# Designing a minibinder against a fungal methionine sulfoxide reductase

A tryptophan with several tyrosines around it marks the binding site on this fungal peptide-methionine (S)-S-oxide reductase, an enzyme that repairs oxidized methionine. A 66-residue minibinder lays two helices across the site. All structures and effects on binding described here come from a model's predictions, and none is measured.

Target sequence: MNIVSNITKNESSKLAVFAAGCFWGVEHMFLKHFQIPEQIIDVRVGYANGKSNITNPTYKQVCTGETDFAEAVLISYNPSKITYEQLTEFFFRIHDPTTVNAQGPDIGTQYRSGIYTTSEDDVKTAQSVFNKFSKWYAPSNVVTTIEPLQSFYDAETYHQRYLINNTNGYTCPTHYLRDAPK

Starting binder: SEELEREFFRQMEQIRRQFQRQMQDIRRRGARSGNPELMQAERRRAINRFESQMDQLIAEFERRQQ

Here is the predicted structure of the unmutated complex.
């Protein structure tokens, strides 16, 4: 597991990595809907779990679809204030997890739905939440992959905080908060 | 500046959307044609064009930031 990021963290923080299509919209959703720095300490956009022979990919390289890096967010959070389960539920509520290697108009393995875990407990939690949302999205199949985090690389600085710095910038039409299942 | 950054992202998105359309068209025609070597050549040309456009855009943006 190799995490190359300038993400802010402390002794109490835990890390979560989610892929849900274009990372600009995903970053924005997490920054908008949680208390910072109380619940979420920091969020970085980047590239996760690509081909093992590729390190430090660029946006250009990832956009080609040939690296198999997913556009992803890395989240530093305070587990005493927000749980991995709550973050994972939010992840399923903010995108369409039913399209293989695509999110809305964005097609390619870089736009896949994925959860990249850092512990066995997180695998169990992610699978539990996956099963809950599989029922909720039926009859569409949830195609989100759950796999160990192998690598994460920060995206270029100009991608960080994109929608804060460009308030009318591109947003993926499927990035919105859906109702919580009962 | 904010103006330079906004134009940078506008052009980046335009280049990316054009590339996505080209790749989708290649995938559709490949599914019908059954000629994988032709499709591979078309993919490579589309990727090369995309990379050249992105290289030019990024280099100009970085130069203007200095």
């Amino acid at each position: 597991m190799n995490i190359v990021s300038n993400i802010t963290k402390n002794e109490s923080s835990k890390l979560a990595v989610f892929a849900a299509g274009c990372f600009w919209g995903v970053e924005h959703m997490f920054l908008k809907h949680f208390q910072i720095p109380e619940q979420i300490i920091d969020v970085r956009v980047g590239y996760a779990n690509g081909k093992s022979n590729i390190t430090n990919p660029t946006y250009k390289q990832v956009c080609t679809g040939e690296t198999d890096f997913a556009e992803a967010v890395l989240i530093s959070y305070n587990p005493s204030k927000i749980t991995y389960e709550q973050l994972t539920e939010f992840f399923f509520r903010i995108h369409d997890p039913t399209t293989v290697n695509a999110q809305g108009p964005d097609i390619g393995t870089q736009y896949r739905s994925g959860i990249y875990t850092t512990s066995e407990d997180d695998v169990k939690t992610a699978q539990s939440v996956f099963n809950k949302f599989s029922k909720w999205y039926a009859p569409s199949n949830v195609v989100t992959t759950i796999e160990p985090l192998q690598s994460f690389y920060d995206a270029e600085t100009y991608h960080q905080r994109y929608l804060i710095n460009n308030t009318n910038g591109y947003t993926c039409p499927t990035h919105y908060l859906r109702d919580a299942p009962k | 500046s904010e103006e330079l950054e906004r134009e940078f992202f506008r052009q980046m998105e335009q280049i990316r959307r054009q590339f996505q359309r080209q790749m989708q068209d290649i995938r559709r025609r490949g599914a019908r044609s059954g000629n994988p070597e032709l499709m591979q050549a078309e993919r490579r040309r589309a990727i090369n064009r995309f990379e050249s456009q992105m290289d030019q855009l990024i280099a100009e943006f970085e130069r203007r930031q200095q």

Each replacement is made in the binder, and each candidate is compared with the running best, initially the starting design.

## The target's aromatic patch and Lys60 helix

What does Phe9Leu/Met12Asn do, given that Phe9 rests on the target's Trp24, Tyr158, Tyr162 and Asn166, and Met12 on its Tyr59? The candidate is predicted to bind far worse and cannot be placed reliably. A smaller side chain and a polar one probably cover this aromatic patch poorly, though either could be responsible.

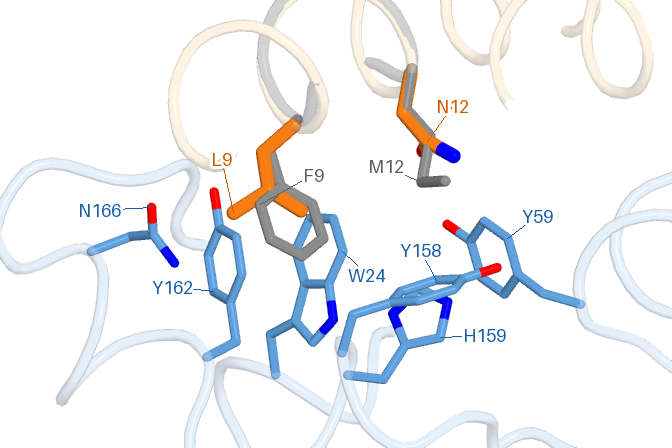
Phe9Leu/Met12Asn is laid onto the earlier pose near Trp24, Tyr59 and Tyr158, with old side chains gray, new ones orange and target residues blue. These views use one predicted model apiece and draw its polar contacts as dashes; only those that persist from model to model count as bonds in the text.

On the second helix, Glu51 lies against the target's Lys60 and Thr64, so how does Glu51Leu fare? Predicted binding improves, and this becomes the running best. Leucine keeps the same partners and probably suits the lysine's hydrocarbon stem and the threonine's methyl group better than a carboxylate does.

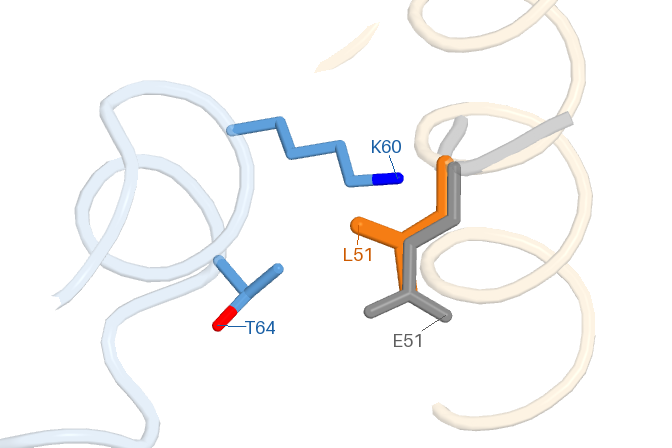
Glu51Leu is shown with target Lys60 and Thr64.

Arg16 touches the target's Cys63, forms a salt bridge with its Asp106 and hydrogen-bonds to its Tyr111. What follows from Arg16Lys/Leu51Phe, which also changes the leucine on target Lys60 and Thr64? Binding is predicted to be much worse, with no dependable pose. Lysine keeps the charge but may not bridge partners as arginine's broad head does; alternatively, the phenylalanine may be too bulky.

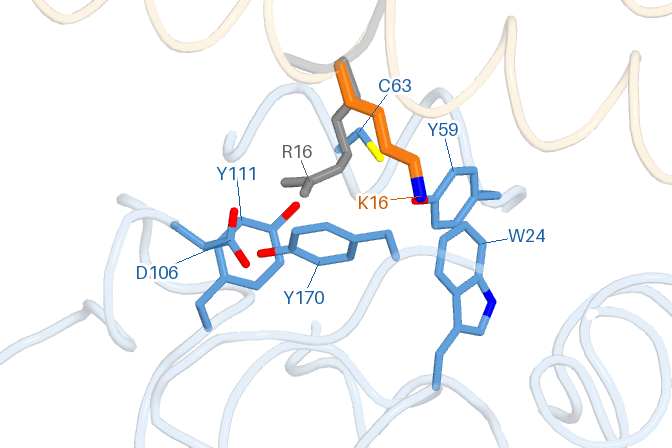
Arg16Lys is laid onto the earlier pose near target Cys63, Asp106 and Tyr111.

How about Glu5Arg/Met12Phe, where Glu5 grazes the target's Tyr158 and Asn166 and Met12 leans on its Tyr59? This pair is predicted to bind worse. Arg5 hydrogen-bonds to the backbone of target Asn165, and Phe12 meets target Trp24, Tyr59, Tyr158 and His159. However, binder Phe9 loses target Trp24 and binder Arg16 loses target Cys63, so the new ring may gain its contacts by displacing neighbors.

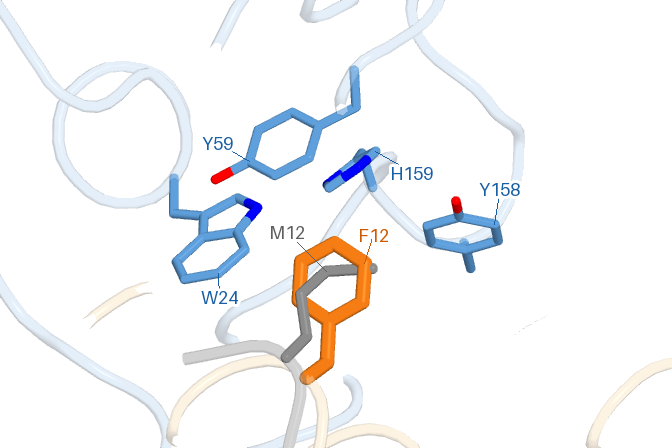
Met12Phe is shown among target Trp24, Tyr59, Tyr158 and His159.

## The flanks at target Tyr158 and Ile107

Phe8 sits on the target's Tyr158, while Gln24 only brushes its Ile107. What comes of Phe8Leu/Gln24Glu? The model predicts far worse binding. Leu8 still meets target Tyr158, and Glu24 holds no lasting contact. These small changes do not explain so large a drop.

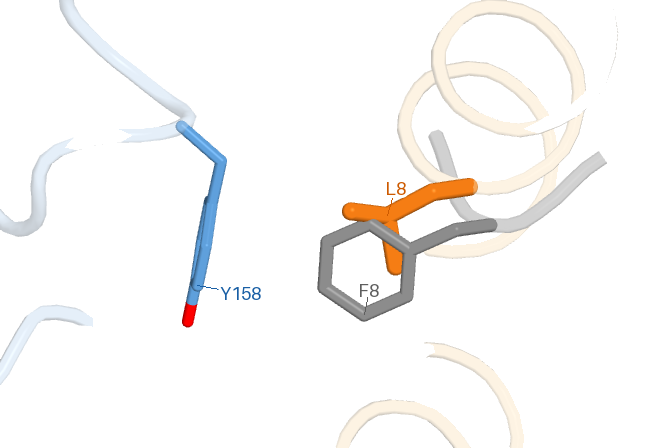
Phe8Leu is shown against target Tyr158.

What happens with Phe19Arg/Phe61Val, when Phe19 covers the target's Thr64 and Phe61 just reaches its Tyr158? The candidate is expected to bind much worse. The binder shifts, Arg19 only skims target Asp106 and Tyr111, and Val61 has no stable partner on the target. Removing both rings may weaken the interface and the packing between the binder's helices.

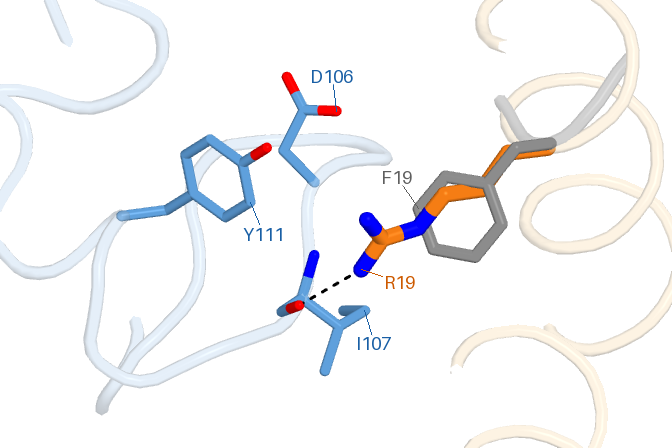
Phe19Arg is shown near target Asp106, Ile107 and Tyr111, with the old binder laid onto the new pose.

And Gln24Glu alone, at that light contact with target Ile107? It too is predicted to bind far worse, with the glutamate again lacking a steady partner. This replacement could account for the earlier pair's drop, leaving Phe8Leu unresolved. A negative charge may be unwelcome near the loop carrying target Asp106.

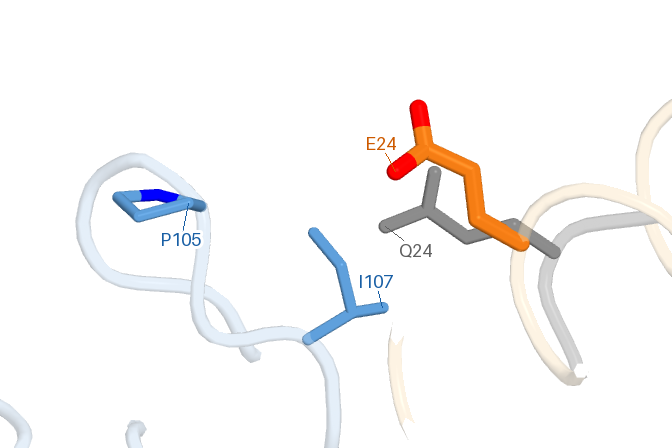
Gln24Glu is shown beside target Pro105 and Ile107.

## Around target Tyr162 and Asp106

Glu5 hardly reaches the target's Tyr158 and Asn166, and Phe9 now lies on its Trp24, Tyr158 and Tyr162. Where does Glu5Tyr/Phe9Met lead? It is predicted to bind better, and both replacements join Leu51 in the running best. Tyr5 packs against target Tyr158, Asn165 and Asn166, hydrogen-bonding to Asn166 and the Tyr158 backbone. Met9 keeps the old partners and adds target Asn166, while binder Gln24 gains a hydrogen bond to the backbone of target Pro105. A flexible methionine may leave room for the tyrosine, but neither replacement can be credited alone.

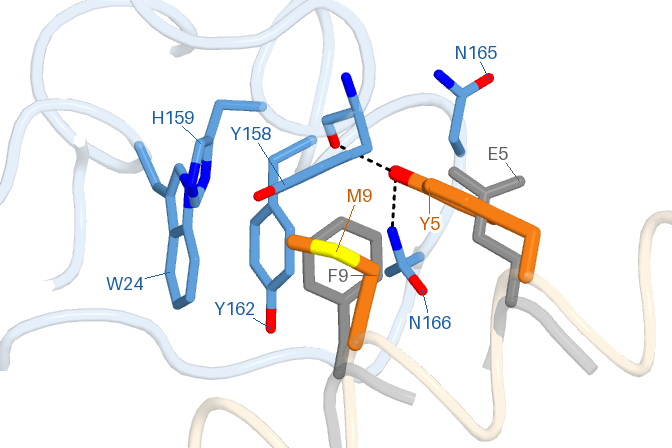
Glu5Tyr/Phe9Met is shown with target Trp24, Tyr158, Tyr162, Asn165 and Asn166.

What is the effect of Gln20Glu, where the glutamine touches target Asp106 and hydrogen-bonds to the backbone of target Ile107? Predicted binding falls sharply. Glu20 keeps no steady contact, the pose moves, and binder Tyr5 loses target Asn166. Glutamate lacks the amide's hydrogen-bond donor and is probably repelled by the aspartate.

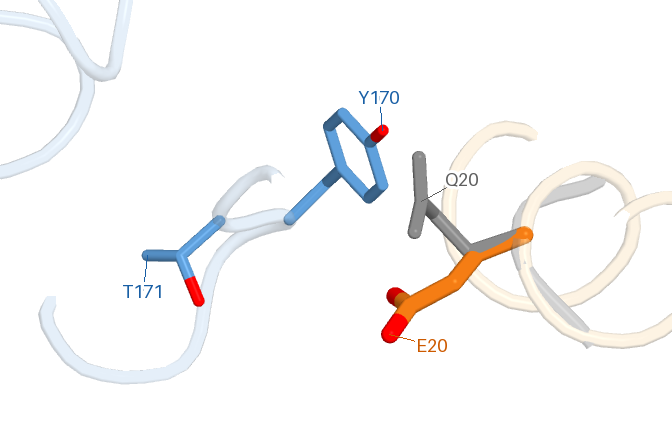
Gln20Glu is shown near target Tyr170 and Thr171, with the old binder laid onto the new pose.

Met12 rests on the target's Tyr59 and Tyr158, and Arg16 links its Cys63, Asp106 and Tyr111. How does Met12Tyr/Arg16Phe compare? It is predicted to bind far worse, and its placement is uncertain. Phenylalanine cannot form the salt bridge or hydrogen bond, and tyrosine may crowd the aromatic patch; their effects cannot be separated.

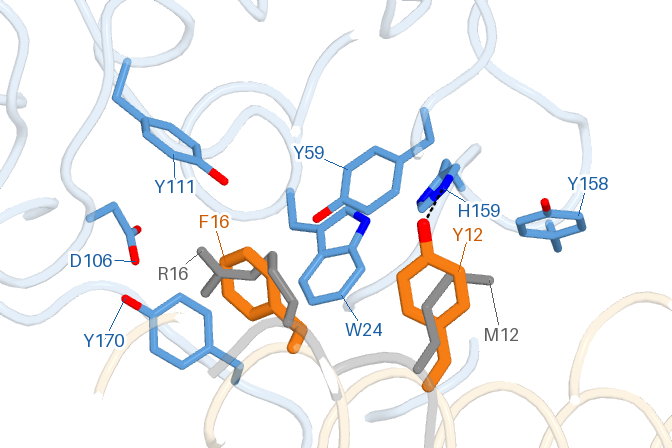
Met12Tyr/Arg16Phe is shown with target Tyr59, Asp106, Tyr111 and Tyr158.

What does Met9Tyr do to the position that touches target Trp24, Tyr158, Tyr162 and Asn166? Worse binding is predicted. Tyr9 loses target Trp24 and hydrogen-bonds to the backbone of target Tyr158, while binder Tyr5 loses that bond and its hold on target Asn166. The two binder tyrosines appear to compete for one spot.

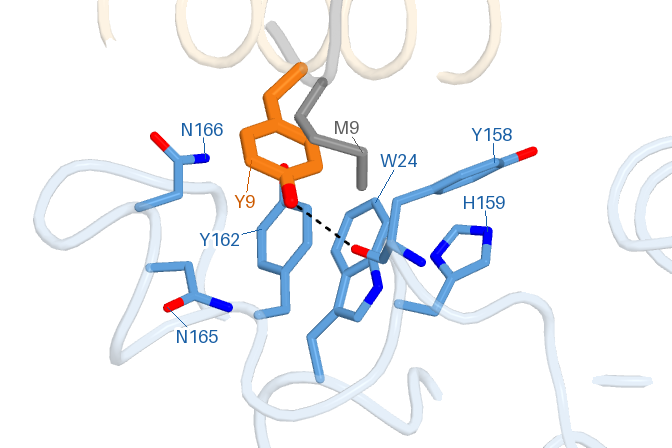
Met9Tyr is shown among target Trp24, Tyr158, Tyr162 and Asn166.

## Around target Thr64 and Tyr170

With Phe19 lying on target Thr64, what does Phe19Trp change? Predicted binding stays about level, so the running best stands. Trp19 keeps that contact and adds a hydrogen bond to the backbone of target Cys63. Either ring seems to cover this surface adequately.

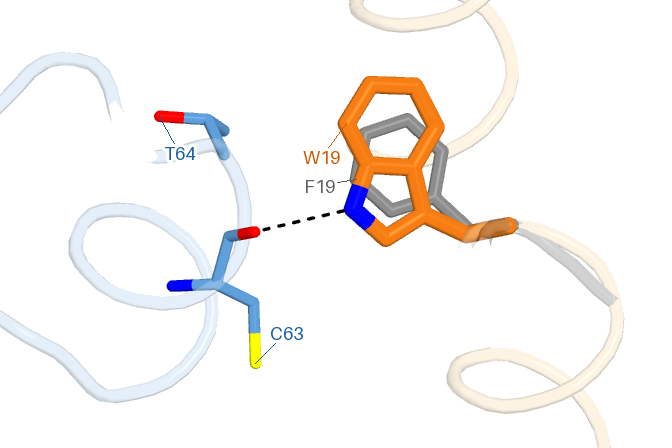
Phe19Trp is shown with target Cys63 and Thr64.

Glu13 lies against the target's Trp24 and Tyr170, so what about Glu13Trp? This candidate is predicted to bind about as well and is not kept. Trp13 has the same partners, but binder Arg16 trades its hydrogen bond to target Tyr111 for one to Tyr59, and binder Gln20 and Gln24 lose contacts with the Asp106 loop. Those losses may offset any benefit from the ring.

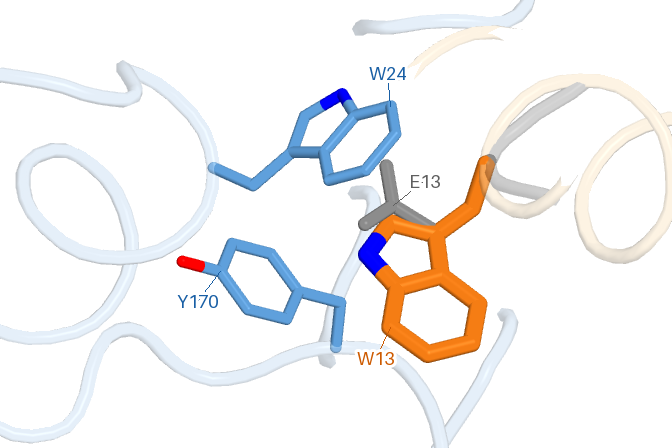
Glu13Trp is shown against target Trp24 and Tyr170.

What results from Arg17Tyr, where the arginine only grazes target Tyr170? Little changes in predicted binding, and the running best remains. Tyr17 finds no lasting partner, suggesting that this position contributes little.

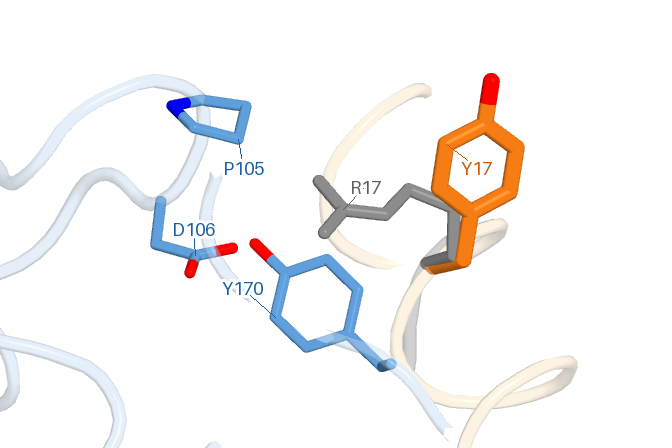
Arg17Tyr is shown near target Pro105, Asp106 and Tyr170.

Ile47 sits on the target's Thr64 and Glu66, and Asp55 forms a salt bridge with its Lys60. How does Ile47Leu/Asp55Gln turn out? It is predicted to bind much worse, without a trustworthy pose. The missing negative charge is a plausible cause, but leucine's different branching could also matter.

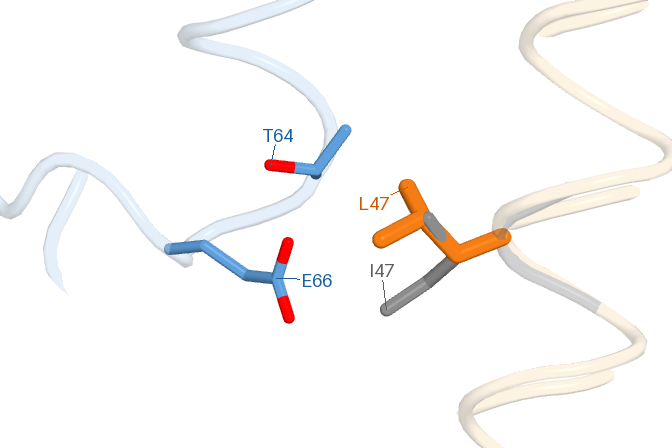
Ile47Leu is laid onto the earlier pose beside target Thr64 and Glu66.

## The whole interface

The best design overall carries Glu5Tyr/Phe9Met/Glu51Leu. It is predicted to bind far better than the starting design, and its interface is modelled with confidence.

Final binder: SEELYREFMRQMEQIRRQFQRQMQDIRRRGARSGNPELMQAERRRAINRFLSQMDQLIAEFERRQQ

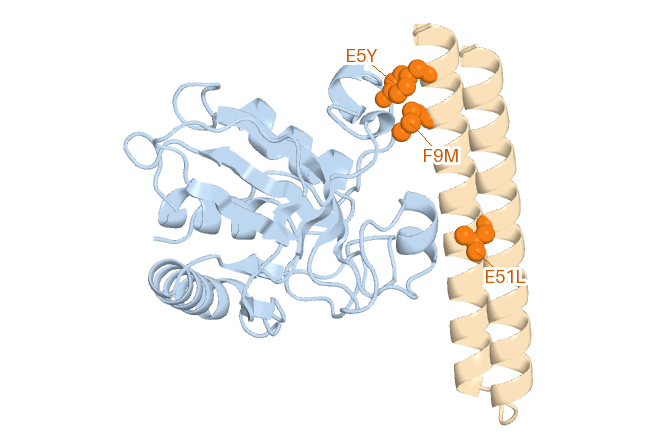
The final complex shows the target in pale blue and the binder in pale orange, with side chains that differ from the start as orange spheres.

At the target's aromatic patch, the predictions favor binder Tyr5 together with flexible methionines at 9 and 12, alongside Phe8. At the target's Asp106 loop, they favor binder Arg16 and the neutral amides of Gln20 and Gln24. Along the target's Lys60 and Thr64, they favor a hydrophobic face made of binder Ile47, Phe50, Leu51, Met54 and a ring at 19. Binder Asp55 and Arg44 border that face, pairing with target Lys60 and Glu66. Positions 13 and 17 tolerate aromatic side chains without gain.

The predictions disfavor glutamate at 20 or 24 and a tyrosine at 9 beside Tyr5. They also caution against replacing Met12, Arg16, Ile47 or Asp55, although that evidence comes only from paired replacements.